Biochemist: Which surface of the target does this antibody Fv cover?

Structural biologist: The end of a helix, the loop after it and the C-terminal tail, in a recombinase domain-containing protein from Enterobacteriaceae. All the structures and binding outcomes we discuss are computed, not measured.

Biochemist: The target sequence is: MSNLNFPSGSLAEARANAREKYYNKMRPIVESLLEFGYGETAMANVLNNKGLFTSHGKEFNVGTVKHLLKMLGYKD

The starting heavy chain (HC) and light chain (LC) are: VH: QVQLQESGPGLVKPSETLSLTCTVSGFSVSDLIIHWVRQAPGKGLEWLGVILGDGETIYNTPFTSRLTISVDTSKNQFSLKLSSVTAADTAVYYCARFGFSEPGHWGQGTLVTVSS VL: EIVLTQSPDFQSVTPKEKVTITCRASQSVGRLLHWYQQKPDQSPKLLIKHASTLESGIPSRFSGSGSGTDFTLTINSLEAEDAATYYCQQLNSAPYTFGQGTKLEIK

Predicted structure:
């Protein structure tokens, strides 16, 4: 059993680790779609058809694909 | 490490179809994304299209009516066919990986000359 | 389609000098831009991927920078073997277009 008081920042660390894990999972998938030549709309459709979700657990659209590409460092 | 080797006829007559193969070693074609690029003598590089190992393709718009890119998993090969060729199709043809998540690699290229 | 315009088309350079080649895209490509070196009768060789990442085995005198529409390839201390034609390529969206090339000669 963990103690009743969590270490300072433990929840923030858990969220940061989960985001890092999410983006590491998505990076190779997105790189393959970019290399093949999907535009942002087609990319959203392919990601949704593969059963993949945004970091907030929702379906992709063009806006959230643009955000994903920015977070992965491919776009501004 | 992947190796890519283009092969083709060298000479093709106008109006006929040129056919090329890209033989892959070191990887299964089912794991690859392969691009075809050509370069007319003394000119720049022109992207023709891309194929996934499952056979899905995207072609550069000017070539959509004449170009077929395909994959044969049993032979571990990609293929390109370009129909109704003219002298403007004379070029060195390359198959390549562009190096997104993996090292980039281009075949040595094969010259196809379209001449009577 | 995205047009890439390189500058200069041609440059004659003294060994050990710094060389700068630019590539301008007609619309933003983010950081999805590669640089290639091509010597006569050879296939293109990838130098820089994603604007600034040096490909394995490429000498550190090569570097790349830029994002969006303006990109630069730099050779910090030119070697005689660097005489070649250099191409940028955008990988933002198909068709994956190339710049027209920059031919680099040694004086």
């Amino acid at each position: 059993m963990s103690n009743l008081n969590f270490p300072s920042g433990s929840l923030a660390e858990a969220r940061a680790n989960a985001r890092e894990k999410y983006y590491n999972k998505m990076r190779p998938i997105v790189e393959s779609l970019l290399e093949f030549g999907y535009g942002e709309t087609a990319m959203a459709n392919v990601l949704n058809n593969k059963g993949l979700f945004t970091s907030h657990g929702k379906e992709f659209n063009v806006g959230t694909v643009k955000h994903l590409l920015k977070m992965l460092g491919y776009k501004d | 490490q992947v190796q890519l080797q283009e092969s083709g006829p060298g000479l093709v007559k106008p109006s006929e179809t040129l056919s090329l193969t890209c033989t892959v070693s070191g990887f299964s074609v089912s794991d690859l994304i392969i691009h075809w690029v050509r370069q007319a003598p003394g000119k720049g590089l022109e992207w023709l299209g891309v194929i996934l190992g499952d056979g899905e393709t995207i072609y550069n718009t000017p070539f959509t009516s004449r170009l077929t890119i395909s994959v044969d998993t049993s032979k571990n090969q990609f293929s390109l066919k370009l129909s109704s060729v003219t002298a403007a199709d004379t070029a060195v043809y390359y198959c390549a990986r562009f190096g997104f998540s993996e090292p980039g690699h281009w075949g040595q290229g094969t010259l196809v000359t379209v001449s009577s | 389609e995205i047009v890439l315009t390189q500058s200069p088309d041609f440059q004659s350079v003294t060994p050990k000098e710094k060389v700068t080649i630019t590539c301008r895209a007609s619309q933003s490509v983010g950081r999805l831009l590669h640089w290639y070196q091509q010597k006569p009768d050879q296939s293109p060789k990838l130098l820089i991927k994603h604007a600034s990442t040096l490909e394995s085995g490429i000498p550190s005198r090569f570097s790349g920078s830029g994002s969006g529409t303006d990109f630069t390839l730099t050779i910090n201390s030119l070697e005689a073997e660097d005489a070649a034609t250099y191409y940028c390529q955008q990988l933002n969206s198909a068709p994956y277009t190339f710049g027209q090339g920059t031919k680099l000669e040694i004086k």

Numbering is sequential along each chain, with no antibody scheme. Is binding preserved, improved or reduced following HC R97G?

Structural biologist: Reduced, by prediction. HC Arg97, in CDR-H3, has no lasting target contact, yet with glycine no reliable binding pose emerges. The arginine may support the loop's shape, which flexible glycine could loosen. The starting design remains the parent, the one we build on.

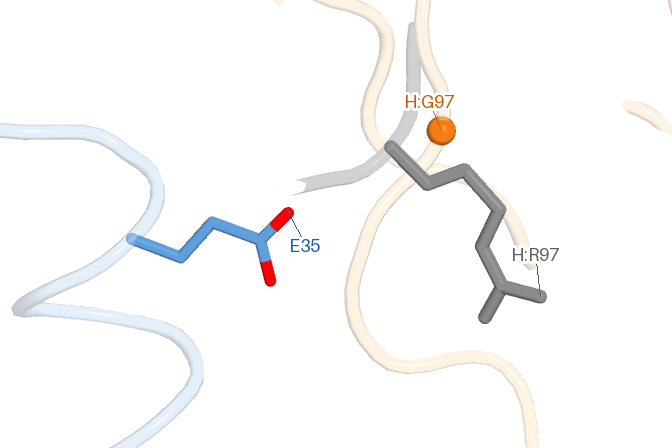
HC R97G is overlaid on the parent's pose near target Glu35, with the old side chain gray, the new residue orange and the target blue. Dashes in these pictures mark polar contacts in a single prediction; the text counts only contacts that most of the models share.

Biochemist: What would you expect HC I33N to do to binding strength?

Structural biologist: Probably weaken it. HC Ile33, in CDR-H1, rests against target Ser32 and Glu35, while the asparagine design cannot be placed with confidence. A polar amide may be a poor replacement for that hydrophobic packing surface.

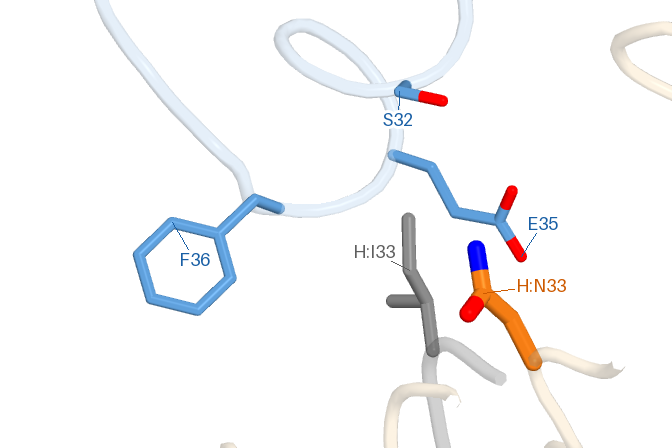
HC I33N is shown with target Ser32, Glu35 and Phe36.

Biochemist: What happens if we go with LC R31K?

Structural biologist: Predicted binding is roughly unchanged, so the parent keeps arginine. Either residue at this CDR-L1 position hydrogen-bonds to target Tyr74, backbone to backbone, which probably explains why a similar side chain is tolerated.

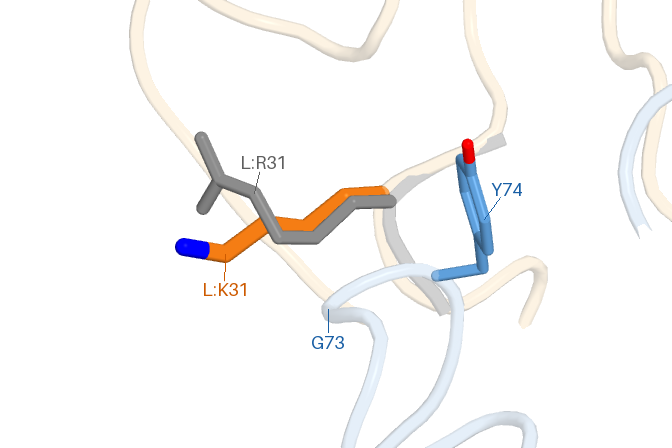
LC R31K is shown with target Gly73 and Tyr74.

Biochemist: I need a binder at least as good as the parent. Does LC A94S clear that bar?

Structural biologist: Yes, it is predicted to surpass it, and becomes the parent. LC Ala94, in CDR-L3, only grazes target Gly37, and serine makes no persistent contact, so the contacts don't explain the gain.

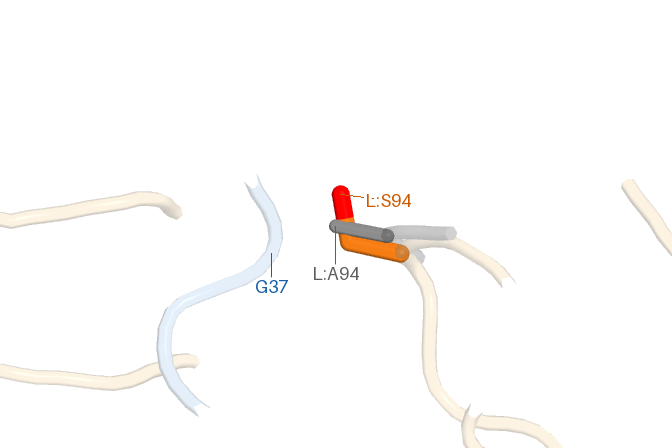
LC A94S is shown with target Gly37.

Biochemist: Where does LC S94F stand relative to that parent?

Structural biologist: Far behind in predicted binding. Serine has no regular target partner, but phenylalanine leaves the complex without a dependable pose. Since alanine and serine are both accommodated, I suspect there is room only for something small.

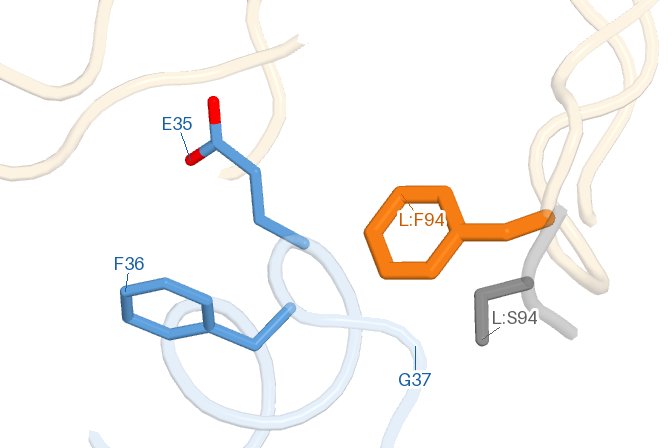
LC S94F is shown with target Glu35, Phe36 and Gly37.

Biochemist: Does HC E56F tend to improve or spoil binding?

Structural biologist: It is predicted to spoil it badly. HC Glu56, in CDR-H2, lies against target Phe36 and hydrogen-bonds to target Tyr38. The phenylalanine design has no convincing placement, perhaps because the ring adds bulk and cannot replace the carboxylate as a hydrogen-bond acceptor.

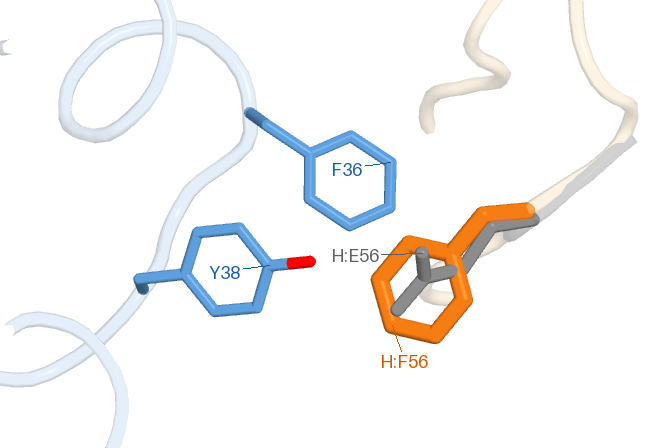
HC E56F is overlaid on the parent's pose beside target Phe36 and Tyr38.

Biochemist: Is binding preserved, improved or reduced following LC G30F?

Structural biologist: Greatly reduced, as modelled. LC Gly30, in CDR-L1, just brushes target Tyr74 and Lys75; with phenylalanine the pose is uncertain. The ring may crowd the target's tail, or the loop may need glycine's backbone freedom.

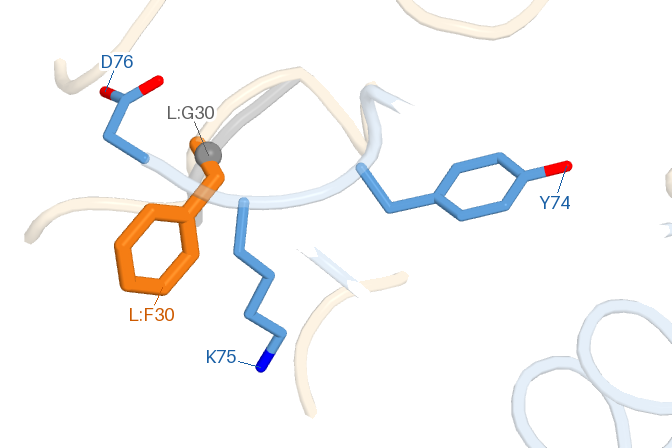
LC G30F is shown with target Tyr74, Lys75 and Asp76.

Biochemist: What would you expect from HC I51Y?

Structural biologist: I'd expect much weaker binding. HC Ile51 scarcely reaches target Phe36, yet tyrosine yields no trustworthy pose. Its neighbours, HC Val50 and Leu52, both contact that phenylalanine, so a larger residue between them might distort CDR-H2.

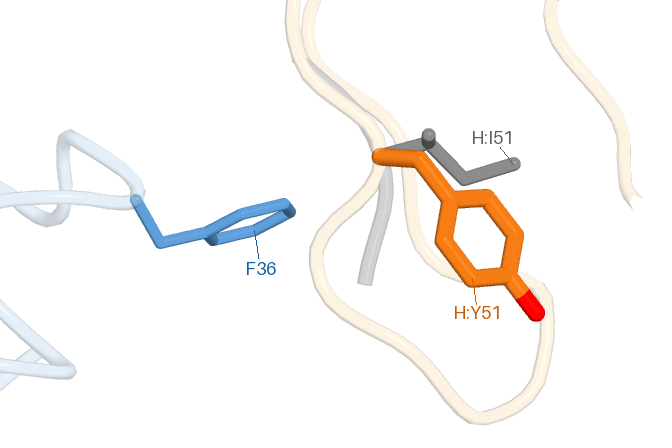
HC I51Y is overlaid on the parent's pose near target Phe36.

Biochemist: What happens if we go with HC I33R?

Structural biologist: Predicted binding gets far weaker. Isoleucine's packing against target Ser32 and Glu35 gives way to an unresolved pose. A nearby glutamate doesn't guarantee a useful salt bridge: taken with asparagine, this suggests the position prefers a compact hydrophobic residue.

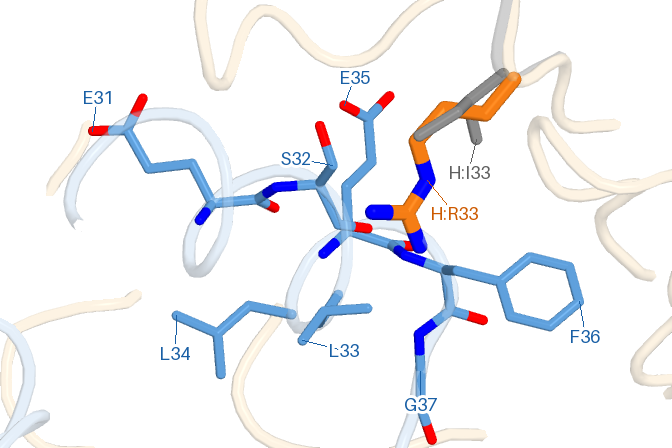
HC I33R is overlaid on the parent's pose with target Glu31 through Gly37.

Biochemist: Is LC Y96M at least as good as the parent?

Structural biologist: Yes, it surpasses it in the predictions and is carried forward. LC Tyr96, in CDR-L3, hydrogen-bonds to the backbone of target Leu34, Glu35 and Gly37 and leans on Glu35. Methionine only skims that stretch. HC Ile33 gains packing against target Phe36, while HC His35 loses packing and a hydrogen bond with target Glu35, and HC Ser101 loses packing with target Glu31. A flexible, nonpolar side chain may let the helix end settle better, though the contacts alone don't account for the gain.

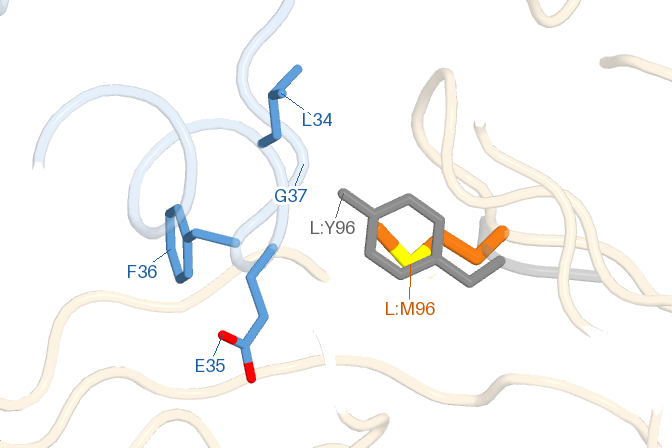
LC Y96M is shown with target Leu34, Glu35, Phe36 and Gly37.

Biochemist: Where does HC F100M stand against this new parent?

Structural biologist: Behind it, by prediction. Both residues at this CDR-H3 position contact target Glu31, Leu34 and Glu35. The design even adds backbone hydrogen bonds from HC Phe98 to target Glu35 and HC Ser101 to target Glu31, plus LC His50 packing against target Tyr74. Perhaps the rigid ring covers the helix better than methionine can.

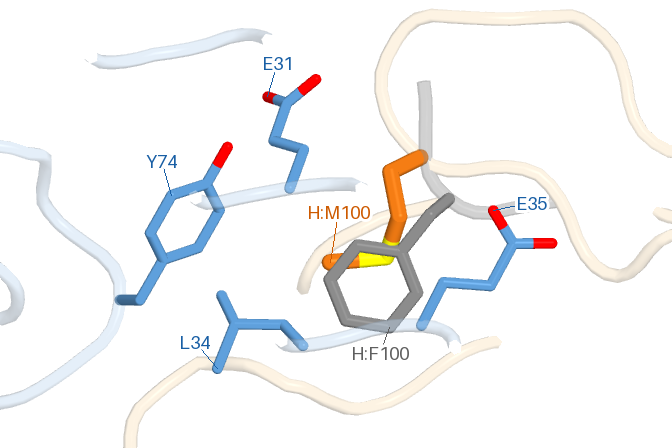
HC F100M is shown with target Glu31, Leu34, Glu35 and Tyr74.

Biochemist: Does LC M96Q tend to improve or spoil binding?

Structural biologist: It tends to spoil predicted binding. Glutamine replaces methionine's light contacts with a hydrogen bond to the backbone of target Glu35. HC His35 trades its own bond to that backbone for packing, and HC Ile33 loses target Phe36. Methionine beats both tyrosine and glutamine, suggesting that a polar group here doesn't repay the cost of shedding water.

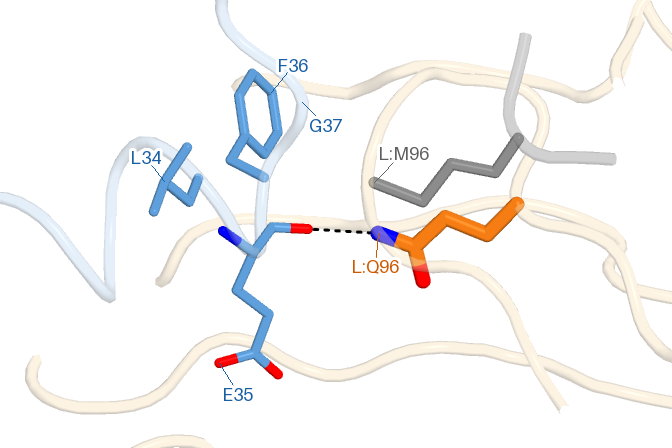
LC M96Q is shown with target Leu34, Glu35, Phe36 and Gly37.

Biochemist: Is binding preserved, improved or reduced following LC R31W?

Structural biologist: Sharply reduced, as computed. LC Arg31 has its backbone bond to target Tyr74, whereas tryptophan gives no credible pose. Even a backbone contact may depend on the side chain, with flexible, positive arginine or lysine fitting where a broad ring does not.

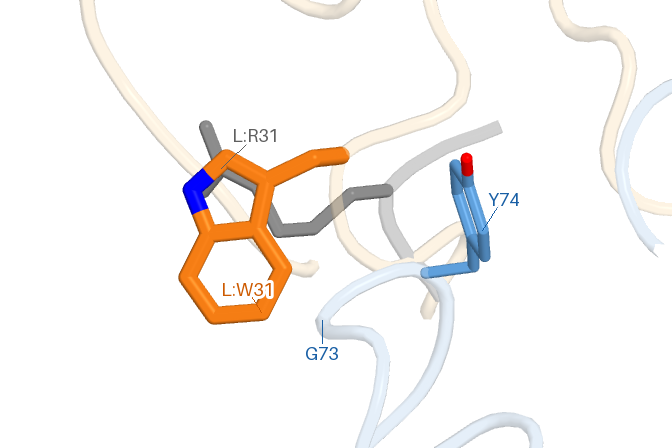
LC R31W is shown with target Gly73 and Tyr74.

Biochemist: What would you expect LC G30W to do to binding?

Structural biologist: I'd expect it to weaken greatly. Where glycine lightly touches the tail, tryptophan presses against target Lys75, and LC His50 gains contact with target Tyr74. But LC Asn92 loses its hydrogen bond to target Lys75, and HC Ile33 loses target Phe36. As with phenylalanine, bulk here seems to disturb the wider fit.

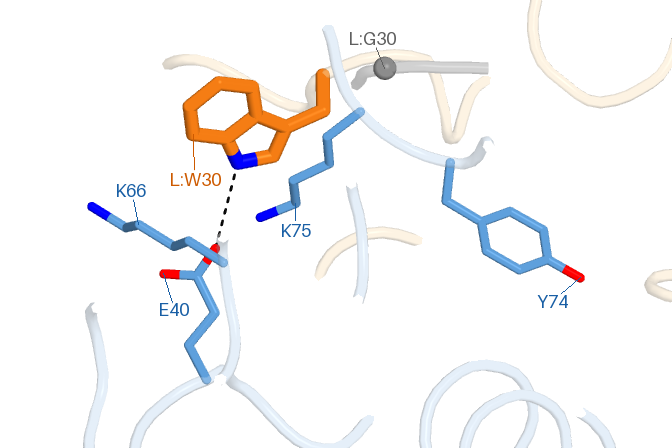
LC G30W is shown with target Glu40, Lys66, Tyr74 and Lys75.

Biochemist: What happens if we go with HC L52N?

Structural biologist: Predicted binding improves, and this becomes the parent. Leucine and asparagine both sit against target Phe36 from CDR-H2, so the contacts offer no explanation. If the site is partly exposed, an amide might suit the solvent while still covering the ring.

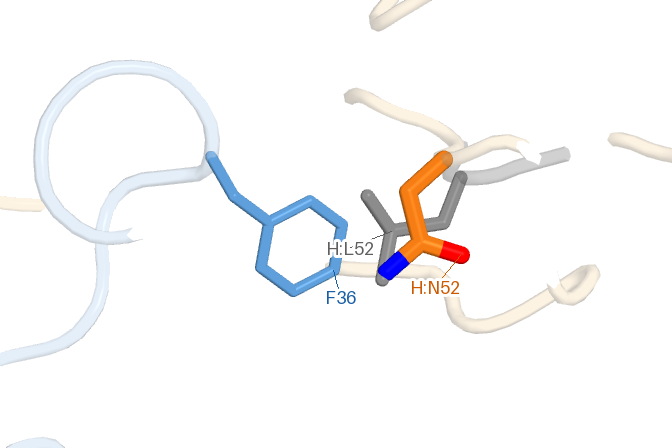
HC L52N is shown with target Phe36.

Biochemist: Does LC L32W clear the bar this parent sets?

Structural biologist: No, it is predicted to fall far short. LC Leu32, in CDR-L1, nestles against target Leu34 and Tyr74. Tryptophan keeps both and reaches target Glu31, but hydrogen bonds disappear between HC Ser101 and target Glu31, LC Arg31 and target Tyr74, and LC Ser67 and target Asp76. The larger ring may wedge the surfaces apart.

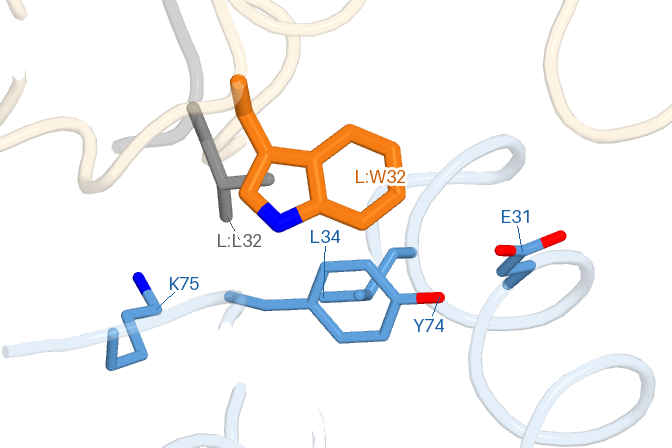
LC L32W is shown with target Glu31, Leu34, Tyr74 and Lys75.

Biochemist: Which design is best overall?

Structural biologist: HC L52N + LC A94S + LC Y96M. Its predicted binding is far better than the starting design's, with moderate confidence in the modelled interface. Its sequences are: VH: QVQLQESGPGLVKPSETLSLTCTVSGFSVSDLIIHWVRQAPGKGLEWLGVINGDGETIYNTPFTSRLTISVDTSKNQFSLKLSSVTAADTAVYYCARFGFSEPGHWGQGTLVTVSS VL: EIVLTQSPDFQSVTPKEKVTITCRASQSVGRLLHWYQQKPDQSPKLLIKHASTLESGIPSRFSGSGSGTDFTLTINSLEAEDAATYYCQQLNSSPMTFGQGTKLEIK

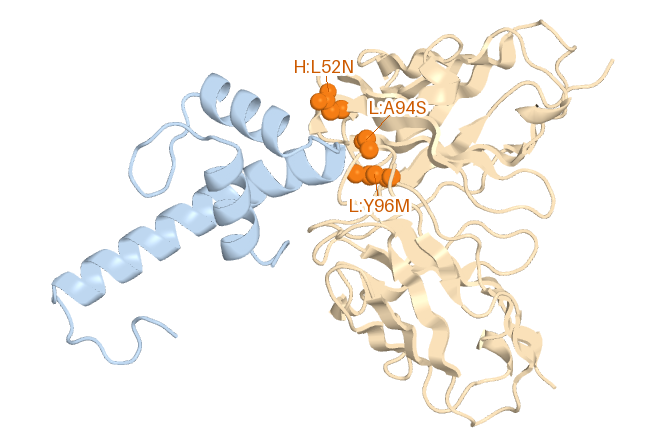
The whole final complex is shown with the target pale blue, the binder pale orange and the substituted side chains as orange spheres.

Biochemist: So what does this target want from a binder?

Structural biologist: The predictions favor surrounding target Phe36 with HC Ile33, Val50, Asn52, Glu56 and Ile58. That means mostly compact hydrophobic side chains, with a small amide at HC 52 and a glutamate that also hydrogen-bonds to target Tyr38. Along the helix, they favor aromatic HC Phe100 against target Leu34 and Glu35, with HC His35 bonding to the latter's backbone and HC Ser101 to target Glu31.

At the tail, modestly sized LC Leu32 bridges target Leu34 and Tyr74, and arginine or lysine at LC 31 keeps the backbone bond to that tyrosine. Polar LC Asn92 and framework LC Ser67 bond to target Lys75 and Asp76, respectively. In CDR-L3, the predictions prefer small Ser94 and nonpolar Met96, despite their sparse contacts.

They disfavor large aromatics at LC 30, 31, 32 and 94 or HC 51 and 56, asparagine or arginine at HC 33, and glycine in place of HC Arg97. Preserving the overall fit appears to matter more here than adding contacts.